The target was the enamine deaminase RidA from Streptomycetaceae.

Target sequence (residues cited without a prefix): MSRELIVRGKVPGYRYSPGVVVGDTAYLAGHFGVDGEGKLVADDVAGQGRRALENMGATLAAAGMRLGDVVSMRVWLTTYDDMPAFDAVYGEFFATDPPARTAFMVQRLPLGAAVELDAIAVRDSAEVKARLA

Starting antibody Fv (heavy chain H: and light chain L:, each numbered sequentially): VH: DVQLQESGPSLVKPSQTLSLTCSVTGDDIAYDRYSWIRKFPGNRLEYMGFVFPKDNTLYNPSLKSRISITRDTSKNQYYLDLNSVTTEDTATYYCANRSFQYWGQGTLVTVSA VL: DIVLTQSPATLSVTPGNSVSLSCRASQSISILLHWYQQKSHESPRLLIKYATILRSGIPSRFSGSGSGTDFTLSINSVETEDFGMYFCQQNHDGKRTFGGGTKLEIK

This is the structural model for those sequences.
Amino acid sequence: MSRELIVRGKVPGYRYSPGVVVGDTAYLAGHFGVDGEGKLVADDVAGQGRRALENMGATLAAAGMRLGDVVSMRVWLTTYDDMPAFDAVYGEFFATDPPARTAFMVQRLPLGAAVELDAIAVRDSAEVKARLA
Amino acid sequence: DVQLQESGPSLVKPSQTLSLTCSVTGDDIAYDRYSWIRKFPGNRLEYMGFVFPKDNTLYNPSLKSRISITRDTSKNQYYLDLNSVTTEDTATYYCANRSFQYWGQGTLVTVSA
Amino acid sequence: DIVLTQSPATLSVTPGNSVSLSCRASQSISILLHWYQQKSHESPRLLIKYATILRSGIPSRFSGSGSGTDFTLSINSVETEDFGMYFCQQNHDGKRTFGGGTKLEIK
Repeated sequence: MSRELIVRGKVPGYRYSPGVVVGDTAYLAGHFGVDGEGKLVADDVAGQGRRALENMGATLAAAGMRLGDVVSMRVWLTTYDDMPAFDAVYGEFFATDPPARTAFMVQRLPLGAAVELDAIAVRDSAEVKARLA
Repeated sequence: DVQLQESGPSLVKPSQTLSLTCSVTGDDIAYDRYSWIRKFPGNRLEYMGFVFPKDNTLYNPSLKSRISITRDTSKNQYYLDLNSVTTEDTATYYCANRSFQYWGQGTLVTVSA
Repeated sequence: DIVLTQSPATLSVTPGNSVSLSCRASQSISILLHWYQQKSHESPRLLIKYATILRSGIPSRFSGSGSGTDFTLSINSVETEDFGMYFCQQNHDGKRTFGGGTKLEIK
């Protein structure tokens, strides 16, 4: 099996791919609320989280996928006090049938960021086939 | 405990540059974001902007062409420069940290001829 | 820009009574609304973040409620040290703005 590299949105000078696709599965690197120059667009978790999700969507679009194809999300925060604000923004993108999610606190994030996101997406997986109990 | 203190001139003439210093103790400014806020006569507050780690800045668009926020991590200080001031820039200027938990005491700057 | 309208502009109260202060946003800001107190000759003090979360060290007589466009700061049994200015602030789109303030004064 070979891999496809997503290069859109890569910050120059760092050793990583914004995403790697193997078959129908995309493995995404950490995403931040940054503009095209790699600068944070807001001073807090809400603005950064919204842009991080938008940036993740753009990374997925380069591989013919969309945020609805995300099946697993990790949320990296620097304080749990930020969780309600992040979750409010997160709900703008994942209102129904959200992906699996893990959130936790780290001491510091790159750029002094308030939030970092990574994800695993599977092509054309957005439609819910069943609700298992 | 984190403490912030503003310093600089209390009187500035129109068309000059207003320059203020925020001195921080109890925290390392290399690892947090610090902001400037001002309060006009009549109690109106305006967020001016901030500086990120690695000297990235984000400014209030209404001030974009006149404002500069910089820092010196070796002195644990950050700075406000506001160019081409007018009497409408008369205000009390505050510095604050990322969470707005810690504020300086504020410094009144009067712009008059 | 998102405009925050605070009402009333001035609120006179006898200590021991309860009050509610209103902040209305020009568009939905979800829960991204913060409340500050500023007493005479002091710096602003963060009371409540994200509409409802009381900051550590703030008395429990303060509480916040609301989401979307309508927000309320409530003070149960106002004490003499509570008199001063109260401001709301939003950060929905990364461009922070403040309300015009409500002055809480002794009746």

All structures and binding outcomes described here were computed rather than measured.

## Design 1

In this model, L:I31V with L:H92S appeared to leave the Fv worse at binding, so the starting design remained the incumbent. L:I31 had rested against P84 and A88, and the L:H92 backbone had hydrogen-bonded to R50. The variant could not be placed reliably. The shorter valine may have weakened the hydrophobic contact, but neither swap was tested alone.

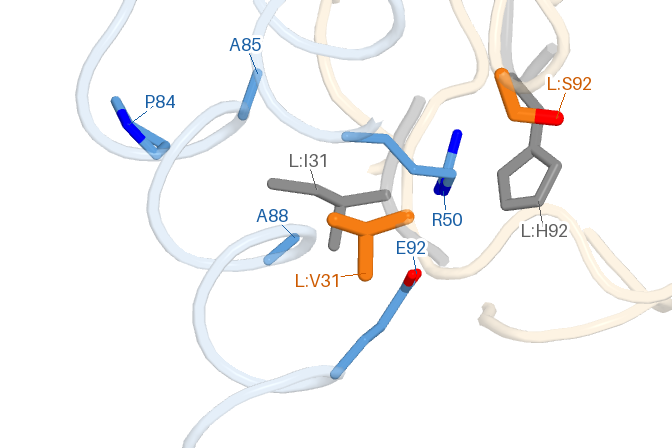
L:I31V and L:H92S near target R50, P84 and A88, with old side chains in gray, new ones in orange and target residues in blue. In every panel, a dashed line is a polar contact in that particular model; the description keeps to bonds found in a majority of the models.

## Design 2

Binding was examined for the H:P53V, L:I31L and L:R96S variant, and the predicted result was a large loss relative to the incumbent. No dependable pose emerged. H:P53 had lain against G112, L:I31 against P84 and A88, and L:R96 had formed salt bridges with D43 and D44. Removing a positive charge from this acidic pair was a plausible cause, although the other swaps may have contributed.

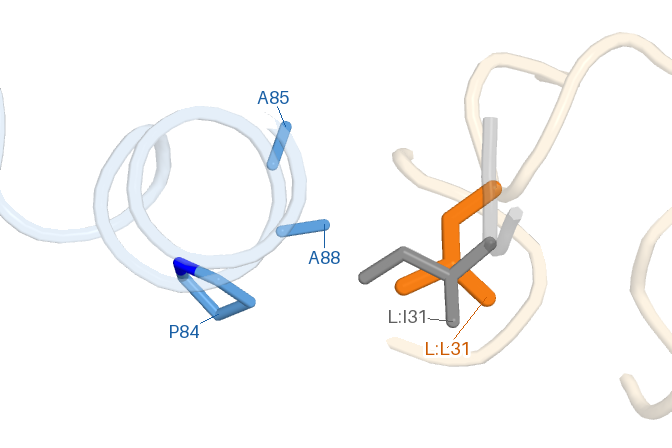
L:I31L with target P84, A85 and A88.

## Design 3

The binder was changed by H:F100Y, L:N91S and L:G94N. A large enhancement of predicted binding followed, and this design became the incumbent. L:N94 hydrogen-bonded to the V41 backbone, where glycine had only grazed A42. The smaller L:S91 kept the asparagine's hydrogen bond to D44 but not that to D43. H:Y100 brushed D43, whereas phenylalanine had made no stable contact.

Elsewhere, H:D27 gained a salt bridge with R108, H:P53 reached L111 and H:L58 met V41, while the H:Y47 bond to D43 and some packing were lost. Neutral polar groups probably suited the exposed backbone and carboxylates of the V41–D44 loop, though no swap could be credited individually.

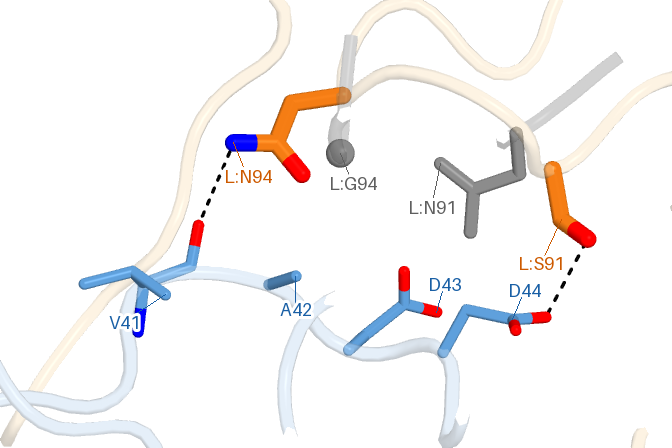
L:N91S and L:G94N with target V41, A42, D43 and D44.

## Design 4

L:H34Y with L:Y50W appeared to make the Fv far worse at binding in the model, and design 3 was retained. L:Y50 had hydrogen-bonded to D44 and D82. Tryptophan kept the D82 bond, added one to the D81 backbone and lay against D44, V45 and A85, but no longer bonded to D44. L:Y34 lacked the histidine's faint contact with D44, and L:S91 stopped packing there. The larger rings may have disturbed the fit around this aspartate.

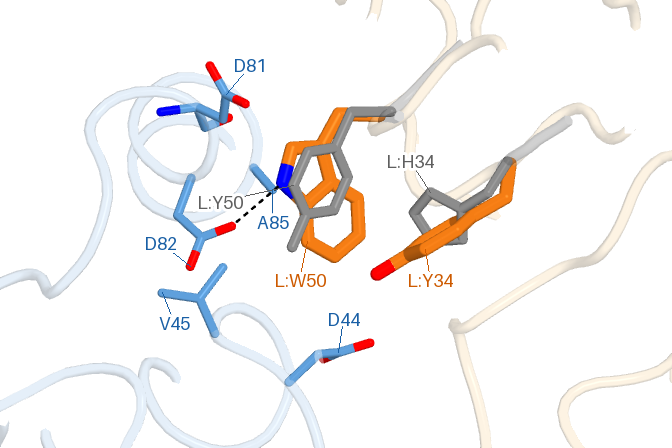
L:Y50W and L:H34Y with target D44, V45, D81, D82 and A85.

## Design 5

For the H:P53V, H:R98S and L:H34K variant, computed binding fell far below the incumbent's. H:P53 had packed against L111 and G112, H:R98 had hydrogen-bonded to T78, and L:H34 had lightly touched D44. Serine was probably too short to reach T78, but without a trustworthy pose the loss could not be assigned to any swap.

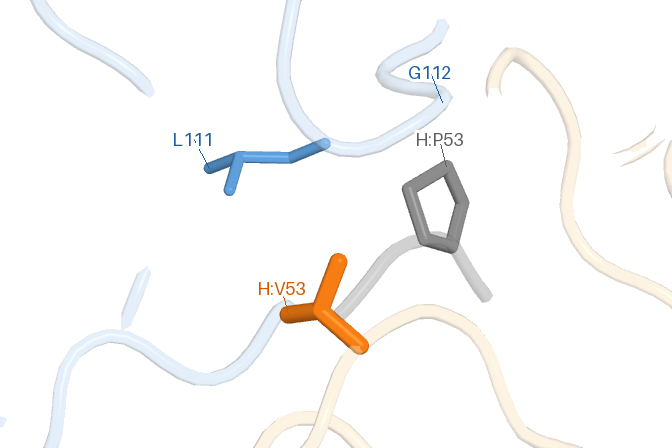
H:P53V with target L111 and G112.

## Design 6

H:P53M and L:R55Q were introduced together. Predicted binding improved, making this the incumbent. L:Q55 hydrogen-bonded to D81, which arginine had scarcely reached, suggesting that a well-placed amide served better than a poorly placed charge. H:M53 gave up the proline's packing against L111 and G112, so its own contacts did not explain the gain. Meanwhile, H:R33 settled against G112, H:Y47 regained its bond to D43, and H:F50 replaced H:F52 against L40.

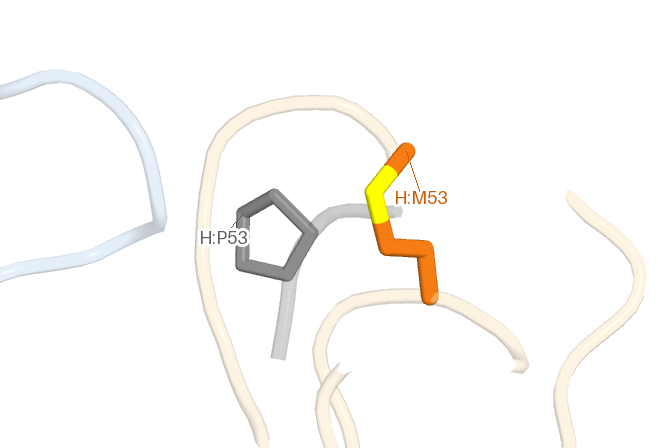
H:P53M, with the previous binder overlaid on the new pose and no target residue near enough to draw.

## Design 7

In the model, L:L32F with L:N94G left the Fv far worse at binding, and design 6 stood. Phenylalanine extended the leucine's contact with A46 to A85 and V89. Glycine, however, lost the hydrogen bond to the V41 backbone and only skimmed A42. The salt bridges of H:R33 with D43 and H:D27 with R108 also disappeared. The added hydrophobic contact seemingly could not offset these polar losses.

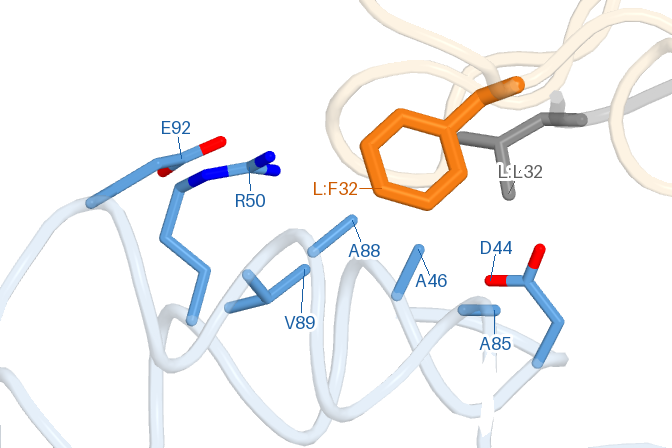
L:L32F with target A46, A85, V89 and neighboring residues.

## Design 8

The L:S91E and L:N94H variant showed a large loss in predicted binding against the incumbent and had no credible pose. L:S91 had hydrogen-bonded to D44, so glutamate there would probably have faced a like charge. The bulkier, more rigid histidine may also have been unable to reproduce the L:N94 bond to the V41 backbone.

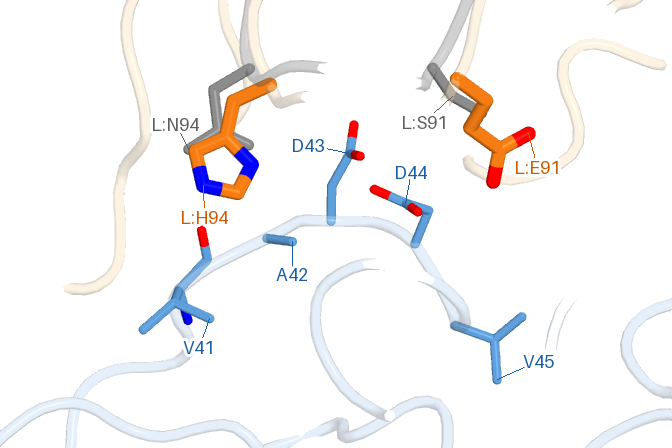
L:S91E and L:N94H with target V41 through V45.

## Design 9

The swaps were H:R33I, H:F50W and L:R96Y. Severe impairment of modelled binding followed, and the incumbent was kept. Both arginines had formed salt bridges with D43, H:R33 had also bonded to the D43 and G112 backbones, and H:F50 had packed against L40 and D43. The new complex was too uncertain to interpret, but stripping positive charge from around D43 was a likely cause.

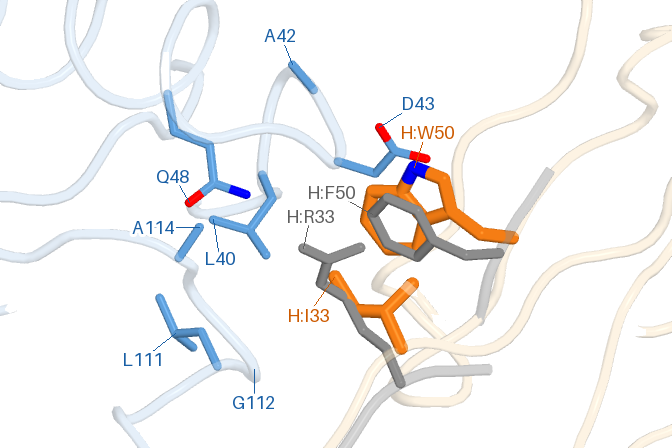
H:R33I and H:F50W with target L40, D43, G112 and surrounding residues.

## Design 10

In this model, H:Y34W with L:Y50H appeared to improve binding, and the design replaced the incumbent. In design 6, L:Y50 had hydrogen-bonded to D82. Histidine bonded to D44 instead and kept the packing against D82 and A85, though not D81. Neither residue at H:34 made lasting contact with the target, so any effect there was presumably indirect. H:N56 gained a bond to the G38 backbone, and H:L58 shifted from D43 to V41.

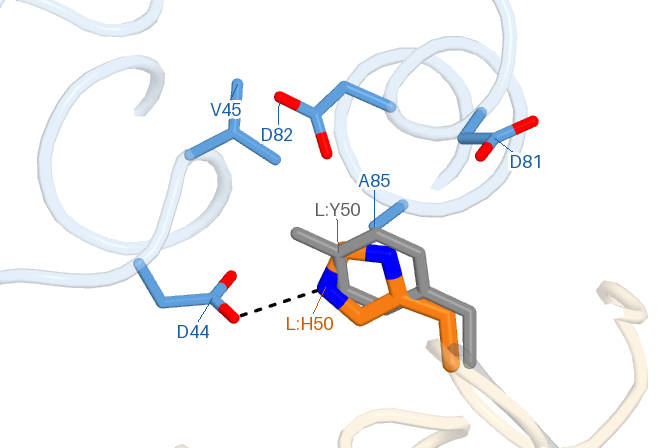
L:Y50H with target D44, D81, D82 and A85.

## Design 11

Binding was computed for the H:R33S, H:F50K and L:H50K variant, and it was far poorer than for design 10, which was retained. No reliable placement was found. The swaps removed the arginine that bridged D43 and G112, the ring against L40 and D43, and the histidine bonded to D44. Although these target loops were acidic, lysines did not rescue the design, suggesting that shape and position mattered alongside charge.

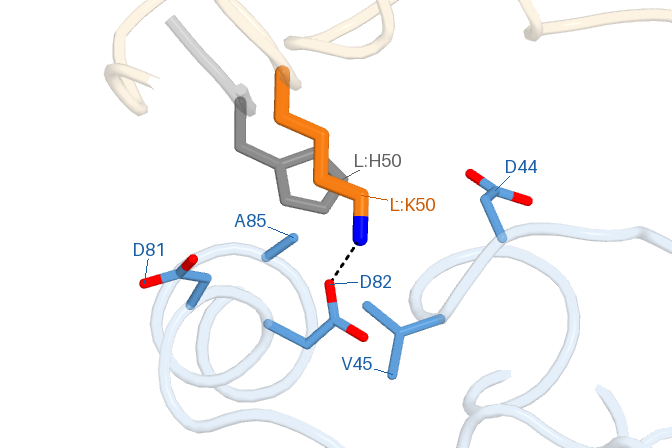
L:H50K with target D44, D81, D82 and A85.

## Design 12

The binder received H:D32E, H:R33Y and H:T57N. Predicted binding was heavily impaired, leaving the incumbent in place. H:Y33 still packed against L40 and G112, kept the G112 backbone bond and added one to Q48. It lacked the arginine's salt bridge and backbone bond with D43, which was probably costly. H:E32 lost marginal contacts with R108 and G112, and H:N57 with K39. The bonds from H:N56 to G38 and H:R98 to T78 were lost as well.

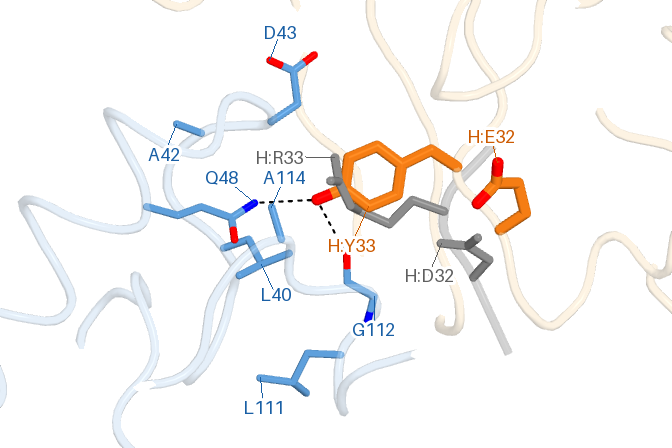
H:R33Y and H:D32E with target L40, D43, Q48 and G112.

## Design 13

H:F52G, H:M53P and L:H50Y together appeared to leave the Fv better at binding in the model, and this became the incumbent. Glycine gave up the phenylalanine's packing against L111 and G112, but the restored H:P53 took it over. H:K54 now lay against Y14 and hydrogen-bonded to it, perhaps because glycine let the loop settle differently. The restored L:Y50 kept the histidine's bond to D44 and added packing against D81, while L:I53 reached P84.

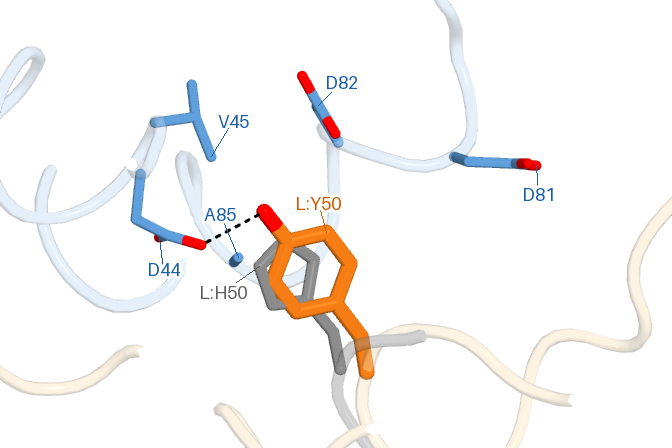
L:H50Y with target D44, D81, D82 and A85.

## Design 14

For H:D32G, H:F50V and L:I53M combined, the result was a predicted loss of binding relative to design 13, which was kept. L:M53 contacted D81 and P84 as isoleucine had, and H:G32 lost only faint contacts with R108 and G112. H:V50 no longer reached L40 and hardly met D43. The H:R33 bonds to the D43 and G112 backbones vanished, as did the H:Y47 bond to D43, suggesting that the H:F50 ring had supported its neighbors.

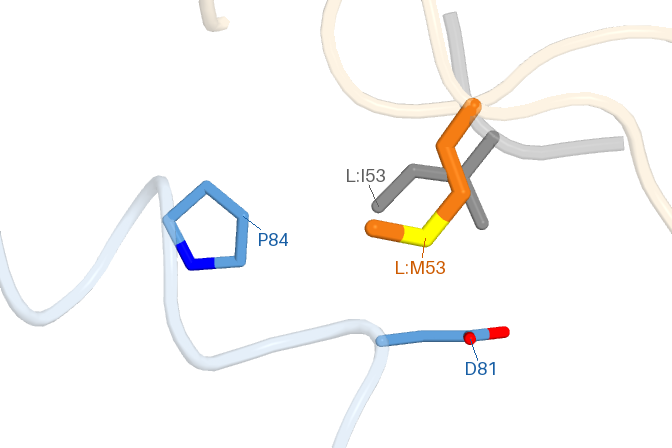
L:I53M with target D81 and P84.

## Design 15

The Fv was changed by H:Y31I, H:F50I and L:Y50L. Computed binding dropped sharply, and the incumbent stood. H:I31 still packed against R108, but H:I50 retained only D43, and the same H:R33 and H:Y47 bonds were lost as in design 14. L:L50 touched only A85, losing the tyrosine's bond to D44 and its packing against D44, D81 and D82. A purely aliphatic side chain seemed ill suited to these aspartates.

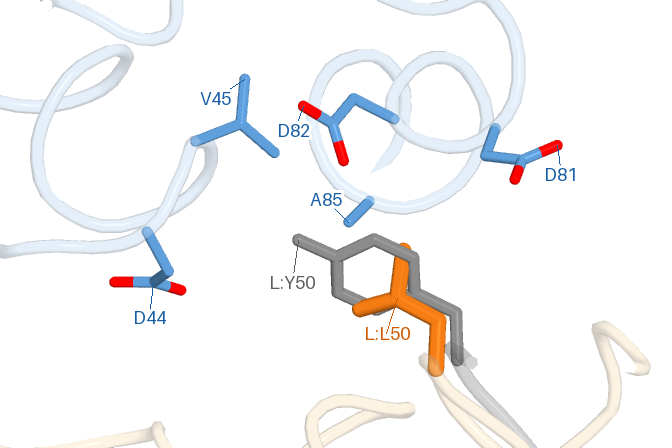
L:Y50L with target D44, D81, D82 and A85.

## Overall result

Design 13 was the best, with a confidently modelled interface and far better predicted binding than the start. It carried H:Y34W, H:F52G, H:F100Y, L:R55Q, L:N91S and L:G94N, with H:P53 and L:Y50 back at their original identities.

Final sequence: VH: DVQLQESGPSLVKPSQTLSLTCSVTGDDIAYDRWSWIRKFPGNRLEYMGFVGPKDNTLYNPSLKSRISITRDTSKNQYYLDLNSVTTEDTATYYCANRSYQYWGQGTLVTVSA VL: DIVLTQSPATLSVTPGNSVSLSCRASQSISILLHWYQQKSHESPRLLIKYATILQSGIPSRFSGSGSGTDFTLSINSVETEDFGMYFCQQSHDNKRTFGGGTKLEIK

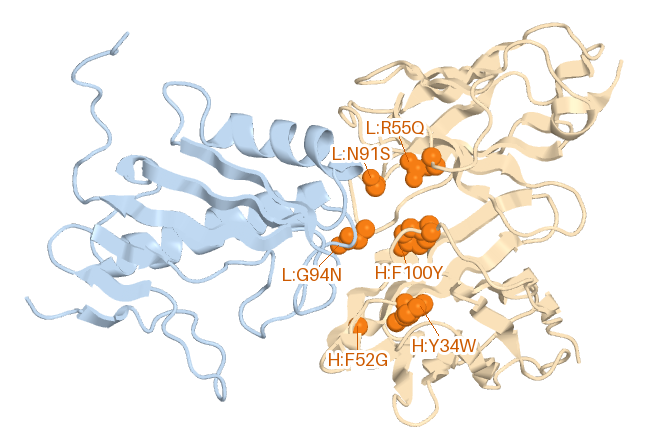
The final complex, with the target in pale blue, the binder in pale orange and side chains differing from the start as orange spheres.

## What the predictions favored

Because swaps came in groups, these preferences were inferred rather than isolated. The predictions favored surrounding D43 with arginines at H:33 and L:96 and hydrogen-bonding tyrosines at H:47 and H:100. They favored neutral polar partners nearby: serine at L:91 and tyrosine or histidine at L:50 for D44, asparagine at L:94 for the V41 and D43 backbone, and glutamine at L:55 for D81.

Nonpolar contact came from H:F50 against L40, H:P53 against L111 and G112, and the aliphatic L:I31, L:L32 and L:I53 against A46, P84 and A85. Further support came from H:D27 and H:Y31 at R108, H:K54 at Y14, H:R98 at T78 and L:K49 at D82.

The predictions disfavored designs that replaced H:R33, L:R96 or H:F50, removed the L:94 amide, placed an acid beside D44, or put tryptophan, lysine or leucine at L:50. Extra bulk or positive charge did not make up for lost, well-placed polar contacts.